# Reading a minibinder's interface with ribonuclease VapC

Let us begin with a tyrosine. It sat on a helix of our target, the bacterial ribonuclease VapC, and in the starting model both a loop and a helix of a 67-residue minibinder gathered around it. All the structures and binding effects here were computed, and only experiments could confirm them.

Here is the target: MQYLLDTNICIYLFKGKYNIDKKIEKVGLQNCAISEITYAELIYGAEKSEHPKKNLTVIENFTNQIVILPIFNAIQIFAKEKVKLRTKGKIISDFDLLIGATAIANNMIMVTRNISEFKRMDNIKIENWIEQNQ

And here is the starting binder: DIKFDDPEPGETEEERKAKLVAIAQIYLDYIRRKYKKDPSAENRRLFAIAQRLFAFFRDALLYHLAN

Co-folded model of the target and the binder:
């Protein structure tokens, strides 16, 4: 298990954007996971969407095929990073911090478009699957 | 670069904090079901953590509303 997908990457996959499906096929779906926080965010987004039943079905089909990682071991990393970043005057959103902490706790690569925000965390490995010409 | 816990165009801070509480509630409900199916010590600790996370976001909203 190598890649933790953030919530926006999952949404792009569902919308068929940025060739995320091809990238997952290349690395192997068995090497990808989401956090329990991402699962909750996807459910929230579906419930607020114009087509909640359709979108909940899409999410259920996806989550039946991918590992959902618990946040238990990430809580200690989350708390430590939150205090450290606050002391340094660097701000990251709480849900992103929880998701990034999940990646660190499981020695995984955080897959996100928002490299600048996650780079504020110590010892995080990051890939952006959307930007071209790097 | 849209994220669920970042402001959306036209979204108030109150609306954003309410969204975070709603997501934390969904997570708590998920963990409650997990604990109900398997009441192990591990899942009891997860349930306690989920309750604390919900309380954290709820209290942040309540503090915002009071100030």
């Amino acid at each position: 298990m190598q890649y933790l997908l953030d919530t926006n990457i999952c949404i792009y996959l569902f919308k068929g954007k940025y060739n995320i499906d091809k990238k997952i096929e290349k690395v192997g779906l068995q090497n990808c996971a989401i956090s329990e926080i991402t699962y909750a965010e996807l459910i929230y987004g579906a419930e607020k969407s114009e087509h909640p039943k359709k979108n909940l079905t899409v999410i259920e089909n996806f989550t039946n095929q991918i590992v959902i990682l618990p946040i238990f071991n990430a809580i200690q990393i989350f708390a430590k990073e939150k205090v450290k970043l606050r002391t340094k005057g660097k701000i990251i959103s709480d849900f992103d911090l929880l998701i990034g902490a999940t990646a660190i706790a499981n020695n995984m690569i955080m897959v996100t478009r928002n490299i600048s925000e996650f780079k504020r965390m110590d010892n995080i490995k990051i890939e952006n699957w959307i930007e071209q010409n790097q | 670069d849209i994220k669920f816990d970042d402001p959306e165009p036209g979204e108030t801070e109150e609306e954003r904090k309410a969204k975070l509480v709603a997501i934390a509630q969904i997570y708590l409900d998920y963990i409650r079901r997990k604990y109900k199916k398997d009441p192990s010590a591990e899942n009891r600790r997860l349930f306690a953590i989920a309750q604390r996370l919900f309380a954290f976001f709820r209290d942040a909203l309540l503090y915002h509303l009071a100030n």

That tyrosine was the target's Tyr44. The binder's first helix lay against it, reaching from target Phe95 to Glu36, while the second helix ran from target Phe72 toward Leu98 and Phe95. The binder's N-terminal loop added salt bridges and a phenylalanine of its own. Each candidate was made from the best design so far, which I will call the current lead, and was compared with it.

## I23L

The candidate carrying I23L was predicted to bind more weakly than the starting design. The binder's Ile23, on the first helix, had nestled among target Ala40, Glu41, Tyr44 and Phe95. With leucine, the model could not place the binder reliably, so I have no new contacts to describe. The two side chains are equal in size but branch at different carbons, which suggests that shape mattered here. Isoleucine stayed.

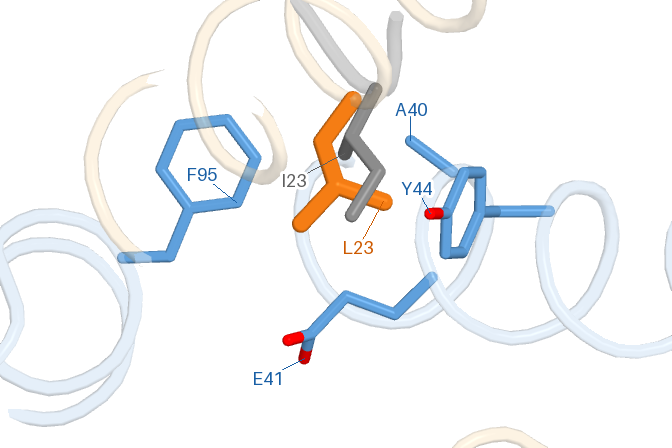
The I23L change, with the old side chain in gray, the new one in orange, and target Ala40, Glu41, Tyr44 and Phe95 in blue. Here and below, any dashes link polar atoms that lie close in one sampled model; the discussion ignores those that don't recur across predictions.

## K19Y/F57M

The pair K19Y/F57M came out about level with the current lead in the prediction. On the binder's first helix, Tyr19 leaned on target Tyr44 as the lysine had, and added a hydrogen bond to Glu41. On the second, Met57 kept the phenylalanine's contact with target Phe95 but gave up Asp94, and binder Ile49 lost target Ile75. A gain may have offset a loss, or neither change may have mattered much. Neither was kept.

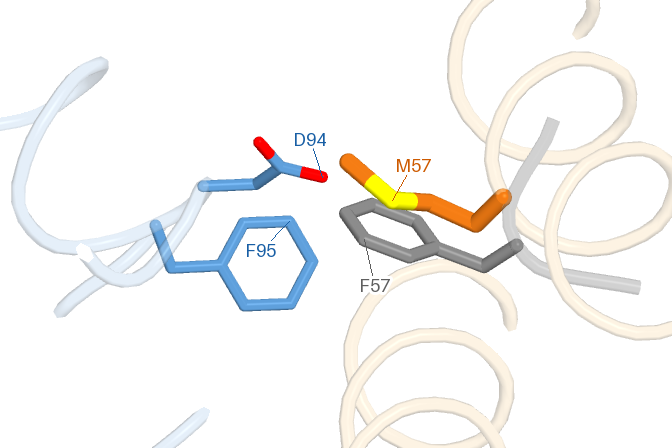
The F57M change beside target Asp94 and Phe95.

## L46N

With L46N, the design was superior by the score. Leu46, on the binder's second helix, had rested against target Pro70 and Phe72, whereas asparagine touched only Phe72. Those contacts did not explain the gain, although a polar amide may have suited a partly exposed position better than a hydrocarbon. This candidate became the current lead.

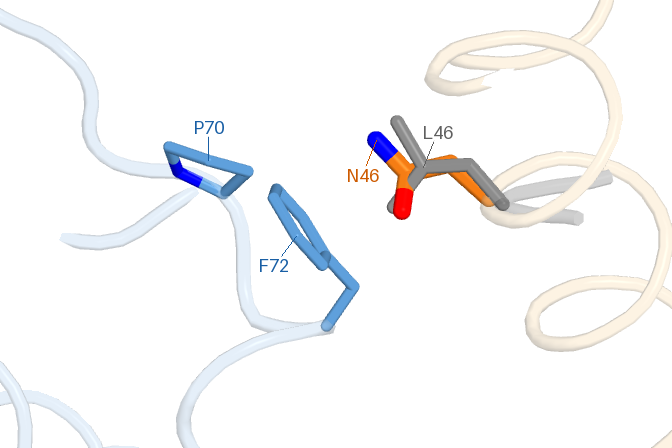
The L46N change with target Pro70 and Phe72.

## I26V

I26V was predicted to destabilize the complex severely. The binder's Ile26 had fitted against target Ala40, Ile43 and Tyr44, about a helical turn from binder Ile23. Valine is shorter by just one carbon, yet with it no dependable arrangement of the complex emerged. My inference is that this hydrophobic patch needed the full reach of isoleucine, which remained in place.

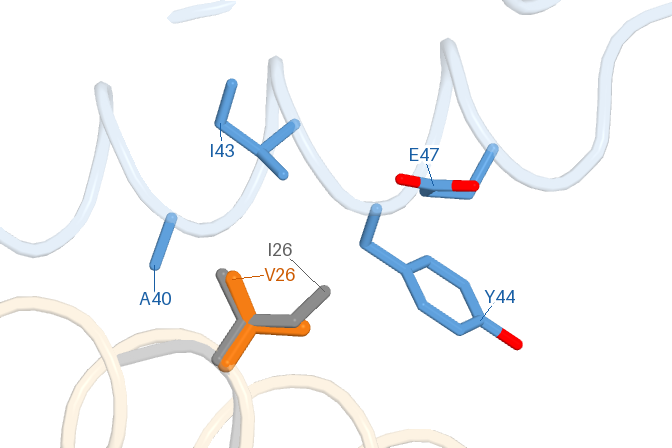
The I26V change among target Ala40, Ile43, Tyr44 and Glu47.

## F57L

The F57L candidate came out behind in the prediction. On the binder's second helix, Phe57 had lain against target Asp94 and Phe95. Leucine found no lasting contact with the target, and binder Leu53 also lost its hold on target Leu98. Remember that methionine had still reached Phe95, so being hydrophobic was probably insufficient without enough length. The change was dropped.

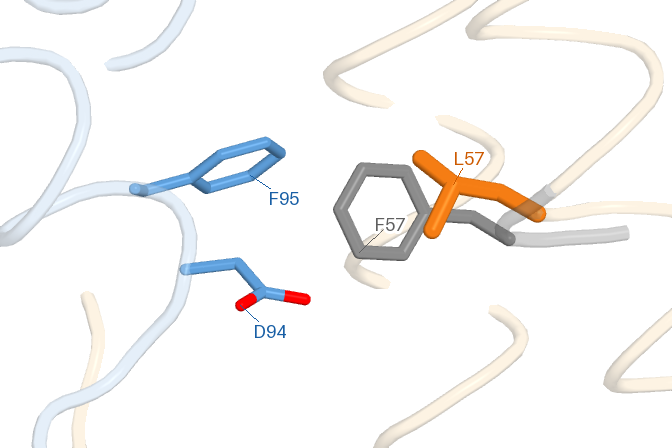
The F57L change next to target Asp94 and Phe95.

## F4S

With F4S, the binder was predicted to bind far more tightly. Phe4, in the N-terminal loop, had been in contact with target Thr7, Ile11, Glu41 and Gly45. Serine exchanged all of that for a hydrogen bond to target Asn8.

How could giving up so much packing help? Consider its neighbors in the binder: Asp1 gained contact with target Lys15, Ile2 reached target Ile59, and Lys3 formed a backbone-to-backbone hydrogen bond with target Gly45. Removing the bulky ring plausibly let the whole loop settle more favorably. Ser4 joined Asn46 in the current lead.

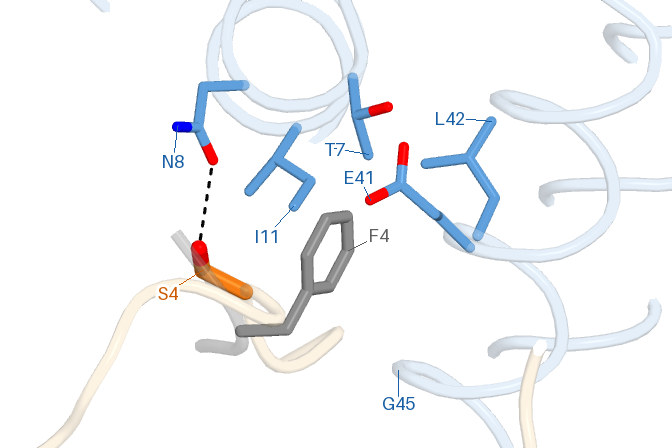
The F4S change surrounded by target Thr7, Asn8, Ile11, Glu41, Leu42 and Gly45.

## I2Y

I2Y left the design much less likely to bind, by the model. The binder's Ile2 had occupied a largely hydrophobic pocket lined by target Ile11, Phe14, Gly45, Ala46, Asn55 and Ile59, and tyrosine touched the very same residues. The differences lay further along the loop. Binder Lys3 lost its backbone bond to target Gly45 and its contact with Ser49. Binder Asp5 gained target Phe95, but both it and Asp6 came near the target's negatively charged Asp96. The larger ring seems to have fitted only by displacing the loop, and it was not retained.

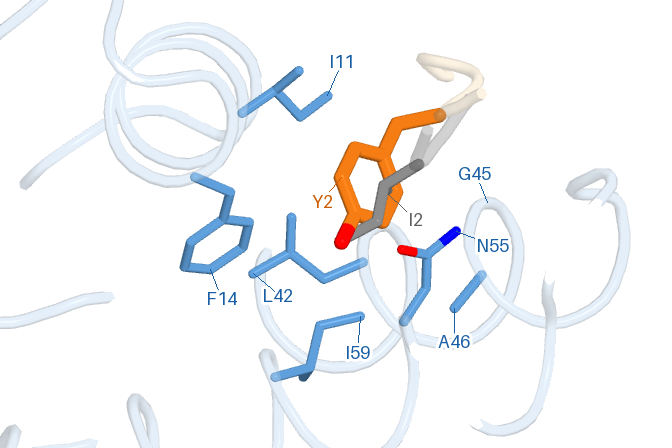
The I2Y change amid target Ile11, Phe14, Leu42, Gly45, Ala46, Asn55 and Ile59.

## K3I

The K3I candidate was far inferior by the score. Besides its backbone bond, the loop's Lys3 had lain along target Gly45, Lys48 and Ser49. Isoleucine instead turned toward target Ile11, Leu42, Gly45 and Ala46, without that bond, while binder Ile2 lost Ile11, Gly45 and Ala46. It looked as though adjacent isoleucines were competing for one pocket. The current lead kept its lysine.

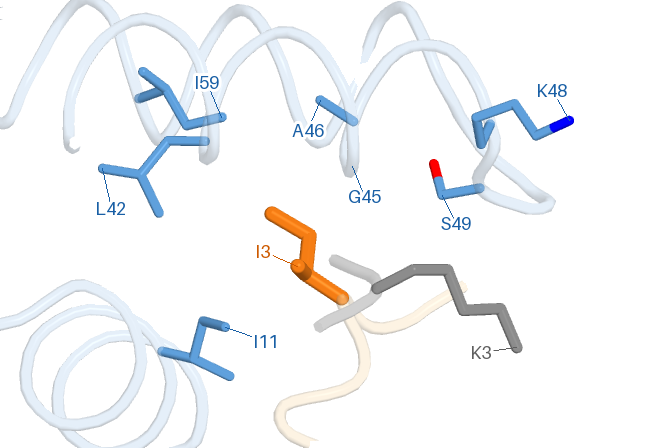
The K3I change with target Ile11, Leu42, Gly45, Ala46, Lys48, Ser49 and Ile59.

## I2G/R45W

Together, I2G/R45W fell far behind in the prediction. Having no side chain, binder Gly2 vacated the isoleucine's pocket and only grazed target Gly45 and Ser49. Binder Lys3 lost its backbone bond and its contacts with target Lys48 and Ser49, although Asp1 gained a salt bridge to target Lys15. On the second helix, Trp45 settled against target Phe72, which the arginine had merely brushed. I suspect the emptied pocket, but neither change was tested alone, and both were discarded.

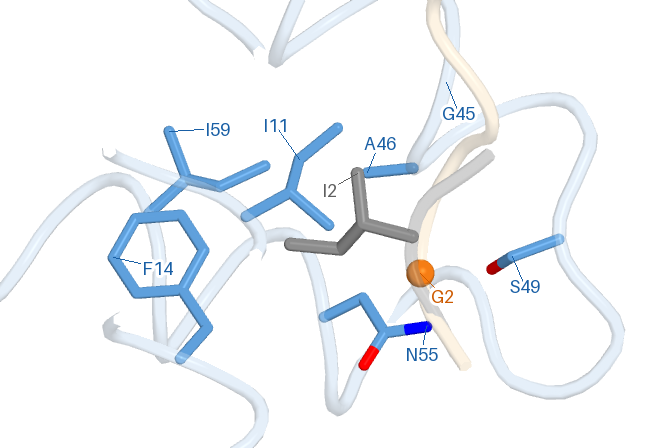
The I2G change near target Ile11, Phe14, Gly45, Ala46, Ser49, Asn55 and Ile59.

## Y27L

Y27L was predicted to stabilize the complex. On the binder's first helix, Tyr27 had hydrogen-bonded to target Glu36 and pressed against Glu36, Ile37 and Ile71. The smaller leucine sat against target Glu36 and Ala40. Meanwhile, binder Ile31 gained contact with target Glu36 and Ile71, and binder Asn46 formed its own hydrogen bond to Glu36. Apparently, removing the ring made room for other residues to take over its work. Leu27 was carried forward.

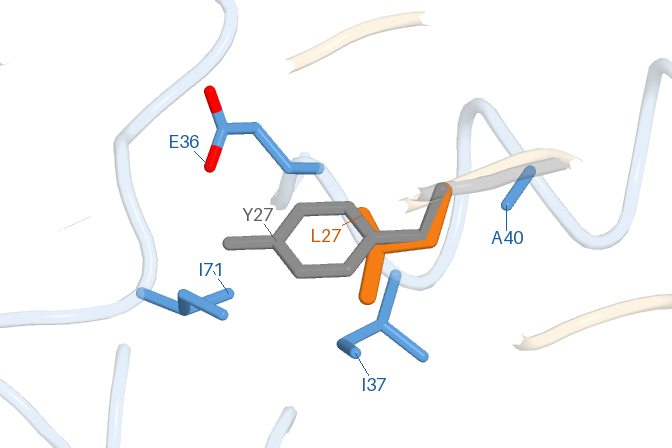
The Y27L change alongside target Glu36, Ile37, Ala40 and Ile71.

## I23M

For I23M, the prediction was much weaker binding. Methionine preserved the first-helix isoleucine's contacts with target Glu41, Tyr44 and Phe95, but missed Ala40. In the loop, binder Lys3 also came away from target Gly45 and Ser49, losing its backbone bond. Since leucine had fared poorly here too, the compact shape of isoleucine, branched close to the backbone, was probably what suited this spot. Ile23 stayed again.

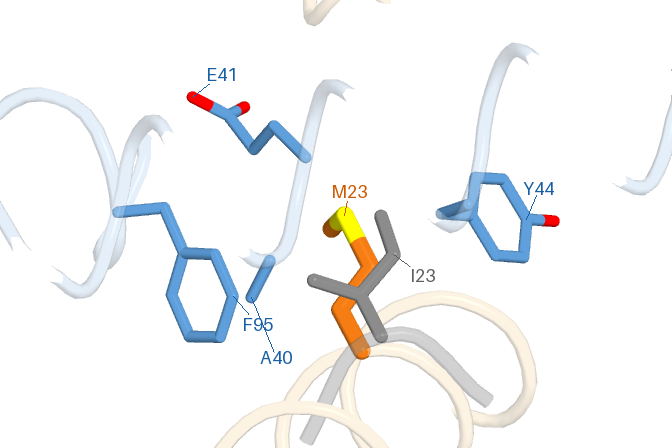
The I23M change among target Ala40, Glu41, Tyr44 and Phe95.

## D5T/E42D

The candidate with D5T/E42D came out ahead in the prediction. In the current lead, the loop's Asp5 had been lying against target Glu41, one negative charge beside another. Neutral threonine hydrogen-bonded to that glutamate and also touched target Tyr44. On the binder's second helix, Asp42 contacted target Phe72 just as Glu42 had. Relief of the repulsion is the more obvious explanation, but the changes arrived together, so neither can take the credit alone. Both entered the current lead.

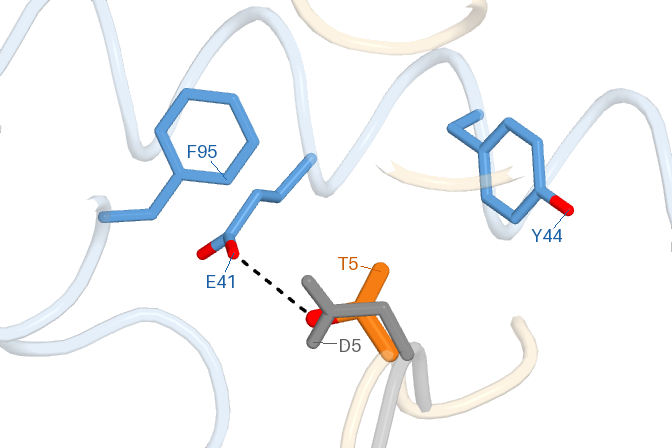
The D5T change beside target Glu41, Tyr44 and Phe95.

## N46V

By the model, N46V made binding far less likely. The binder's Asn46 had by now become well connected: it touched target Pro70 and Phe72, and hydrogen-bonded to Glu36 and to the backbone of Ile71 and Phe72. Valine, whose side chain cannot form hydrogen bonds, retained only the packing against Phe72. Binder Leu27 also lost target Ala40, and binder Ile31 lost target Ile71. With both leucine and valine ranking below asparagine, this position appeared to favor a polar group. Asn46 was kept.

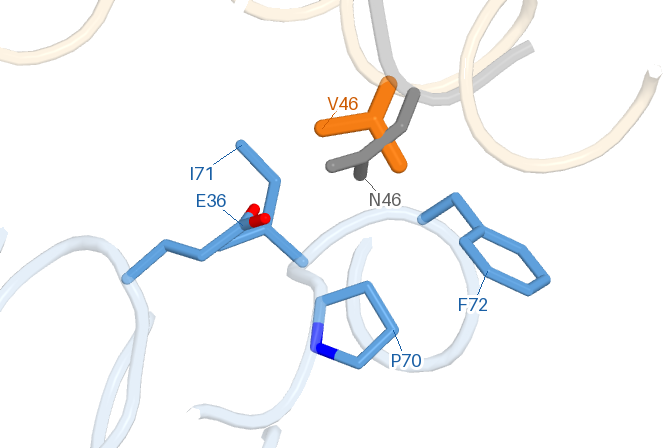
The N46V change with target Glu36, Pro70, Ile71 and Phe72.

## D1E/F57N

D1E/F57N was inferior by the score. At the binder's N-terminus, Glu1 kept the aspartate's contact with target Lys15 and added a salt bridge to it. On the second helix, Asn57 gave up target Asp94 and Phe95 and found no steady partner. Binder Leu53 shifted from target Leu98 to Ile75, while binder Phe54 picked up target Phe95. The losses echoed F57L, which points toward the missing ring, though it does not clear Glu1. Neither change went forward.

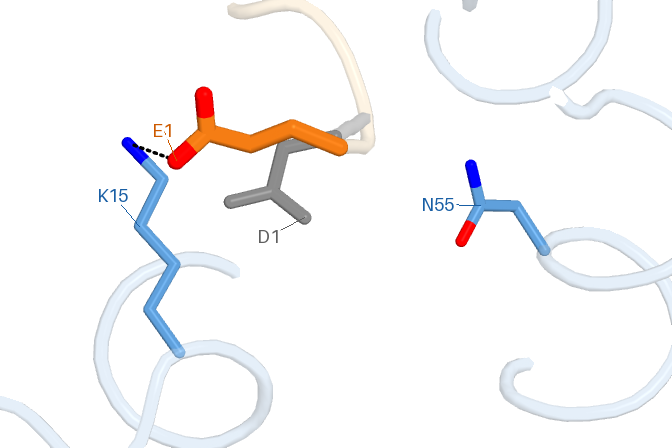
The D1E change near target Lys15 and Asn55.

## A50S

A50S left predicted binding essentially unchanged. Ala50, on the binder's second helix, had made only glancing contact with target Ile71, and serine did the same. Its hydroxyl found no hydrogen bond on the target, and the current lead retained alanine.

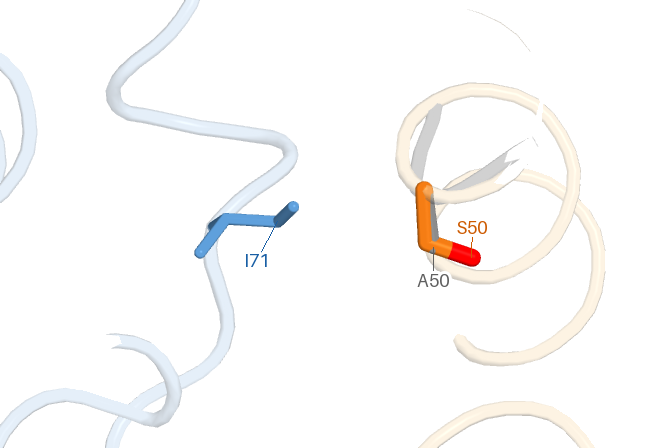
The A50S change next to target Ile71.

## A50Y

At the same position, A50Y was predicted to destabilize the complex. Where alanine had hardly reached the target, tyrosine hydrogen-bonded to Glu36 and lay against Glu36 and Ile71, and binder Leu27 gained target Ile37. But binder Ile31 lost its own contacts with Glu36 and Ile71. The ring probably crowded out a well-placed neighbor, which the small serine had not done. The change was set aside.

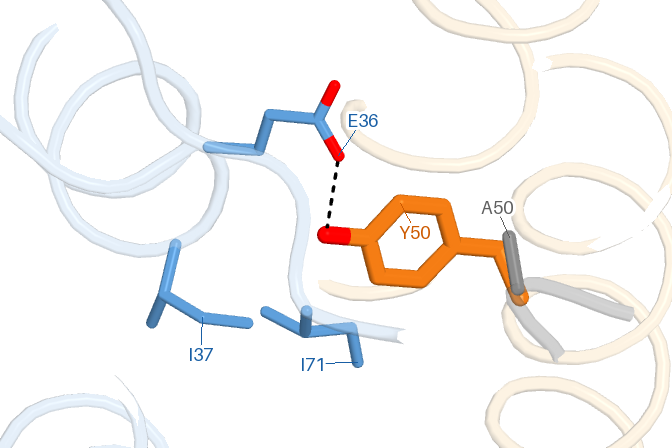
The A50Y change with target Glu36, Ile37 and Ile71.

## F4S/D5T/Y27L/E42D/L46N

The best design overall carried F4S/D5T/Y27L/E42D/L46N. It was far superior to the starting binder by the score, and its interface was predicted with confidence.

Here is its sequence: DIKSTDPEPGETEEERKAKLVAIAQILLDYIRRKYKKDPSADNRRNFAIAQRLFAFFRDALLYHLAN

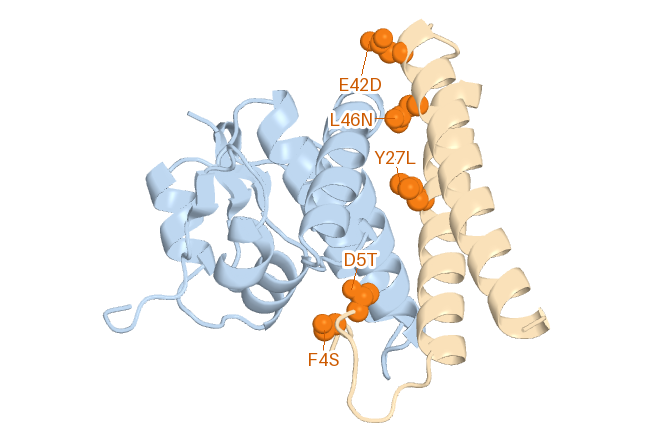
The whole final complex, with the target in pale blue, the binder in pale orange, and the side chains that differ from the start as orange spheres.

So what did this target want from a binder? In the loop, the predictions favored Ile2 in the pocket around target Ile11, Phe14 and Ile59, with Lys3 bonded through its backbone to target Gly45. Small, neutral, polar residues followed in the best design: Ser4 facing target Asn8, and Thr5, tested only alongside Asp42, facing target Glu41.

On the first helix, the predictions favored isoleucine at both 23 and 26, against target Ala40 and Tyr44, and a leucine at 27 that left room for binder Ile31. On the second, they favored asparagine at 46 to meet target Glu36 and the backbone around Phe72, a small residue at 50, and a hydrophobic side chain at 57, such as phenylalanine, long enough to reach target Phe95.

They argued against tyrosine at binder positions 2, 27 and 50, phenylalanine at 4, a competing isoleucine at 3 and aliphatic side chains at 46, and less directly against an empty pocket at 2 or an acid at 5. Around the target's Tyr44, where we began, even close relatives of the binder's isoleucines were predicted to bind more weakly.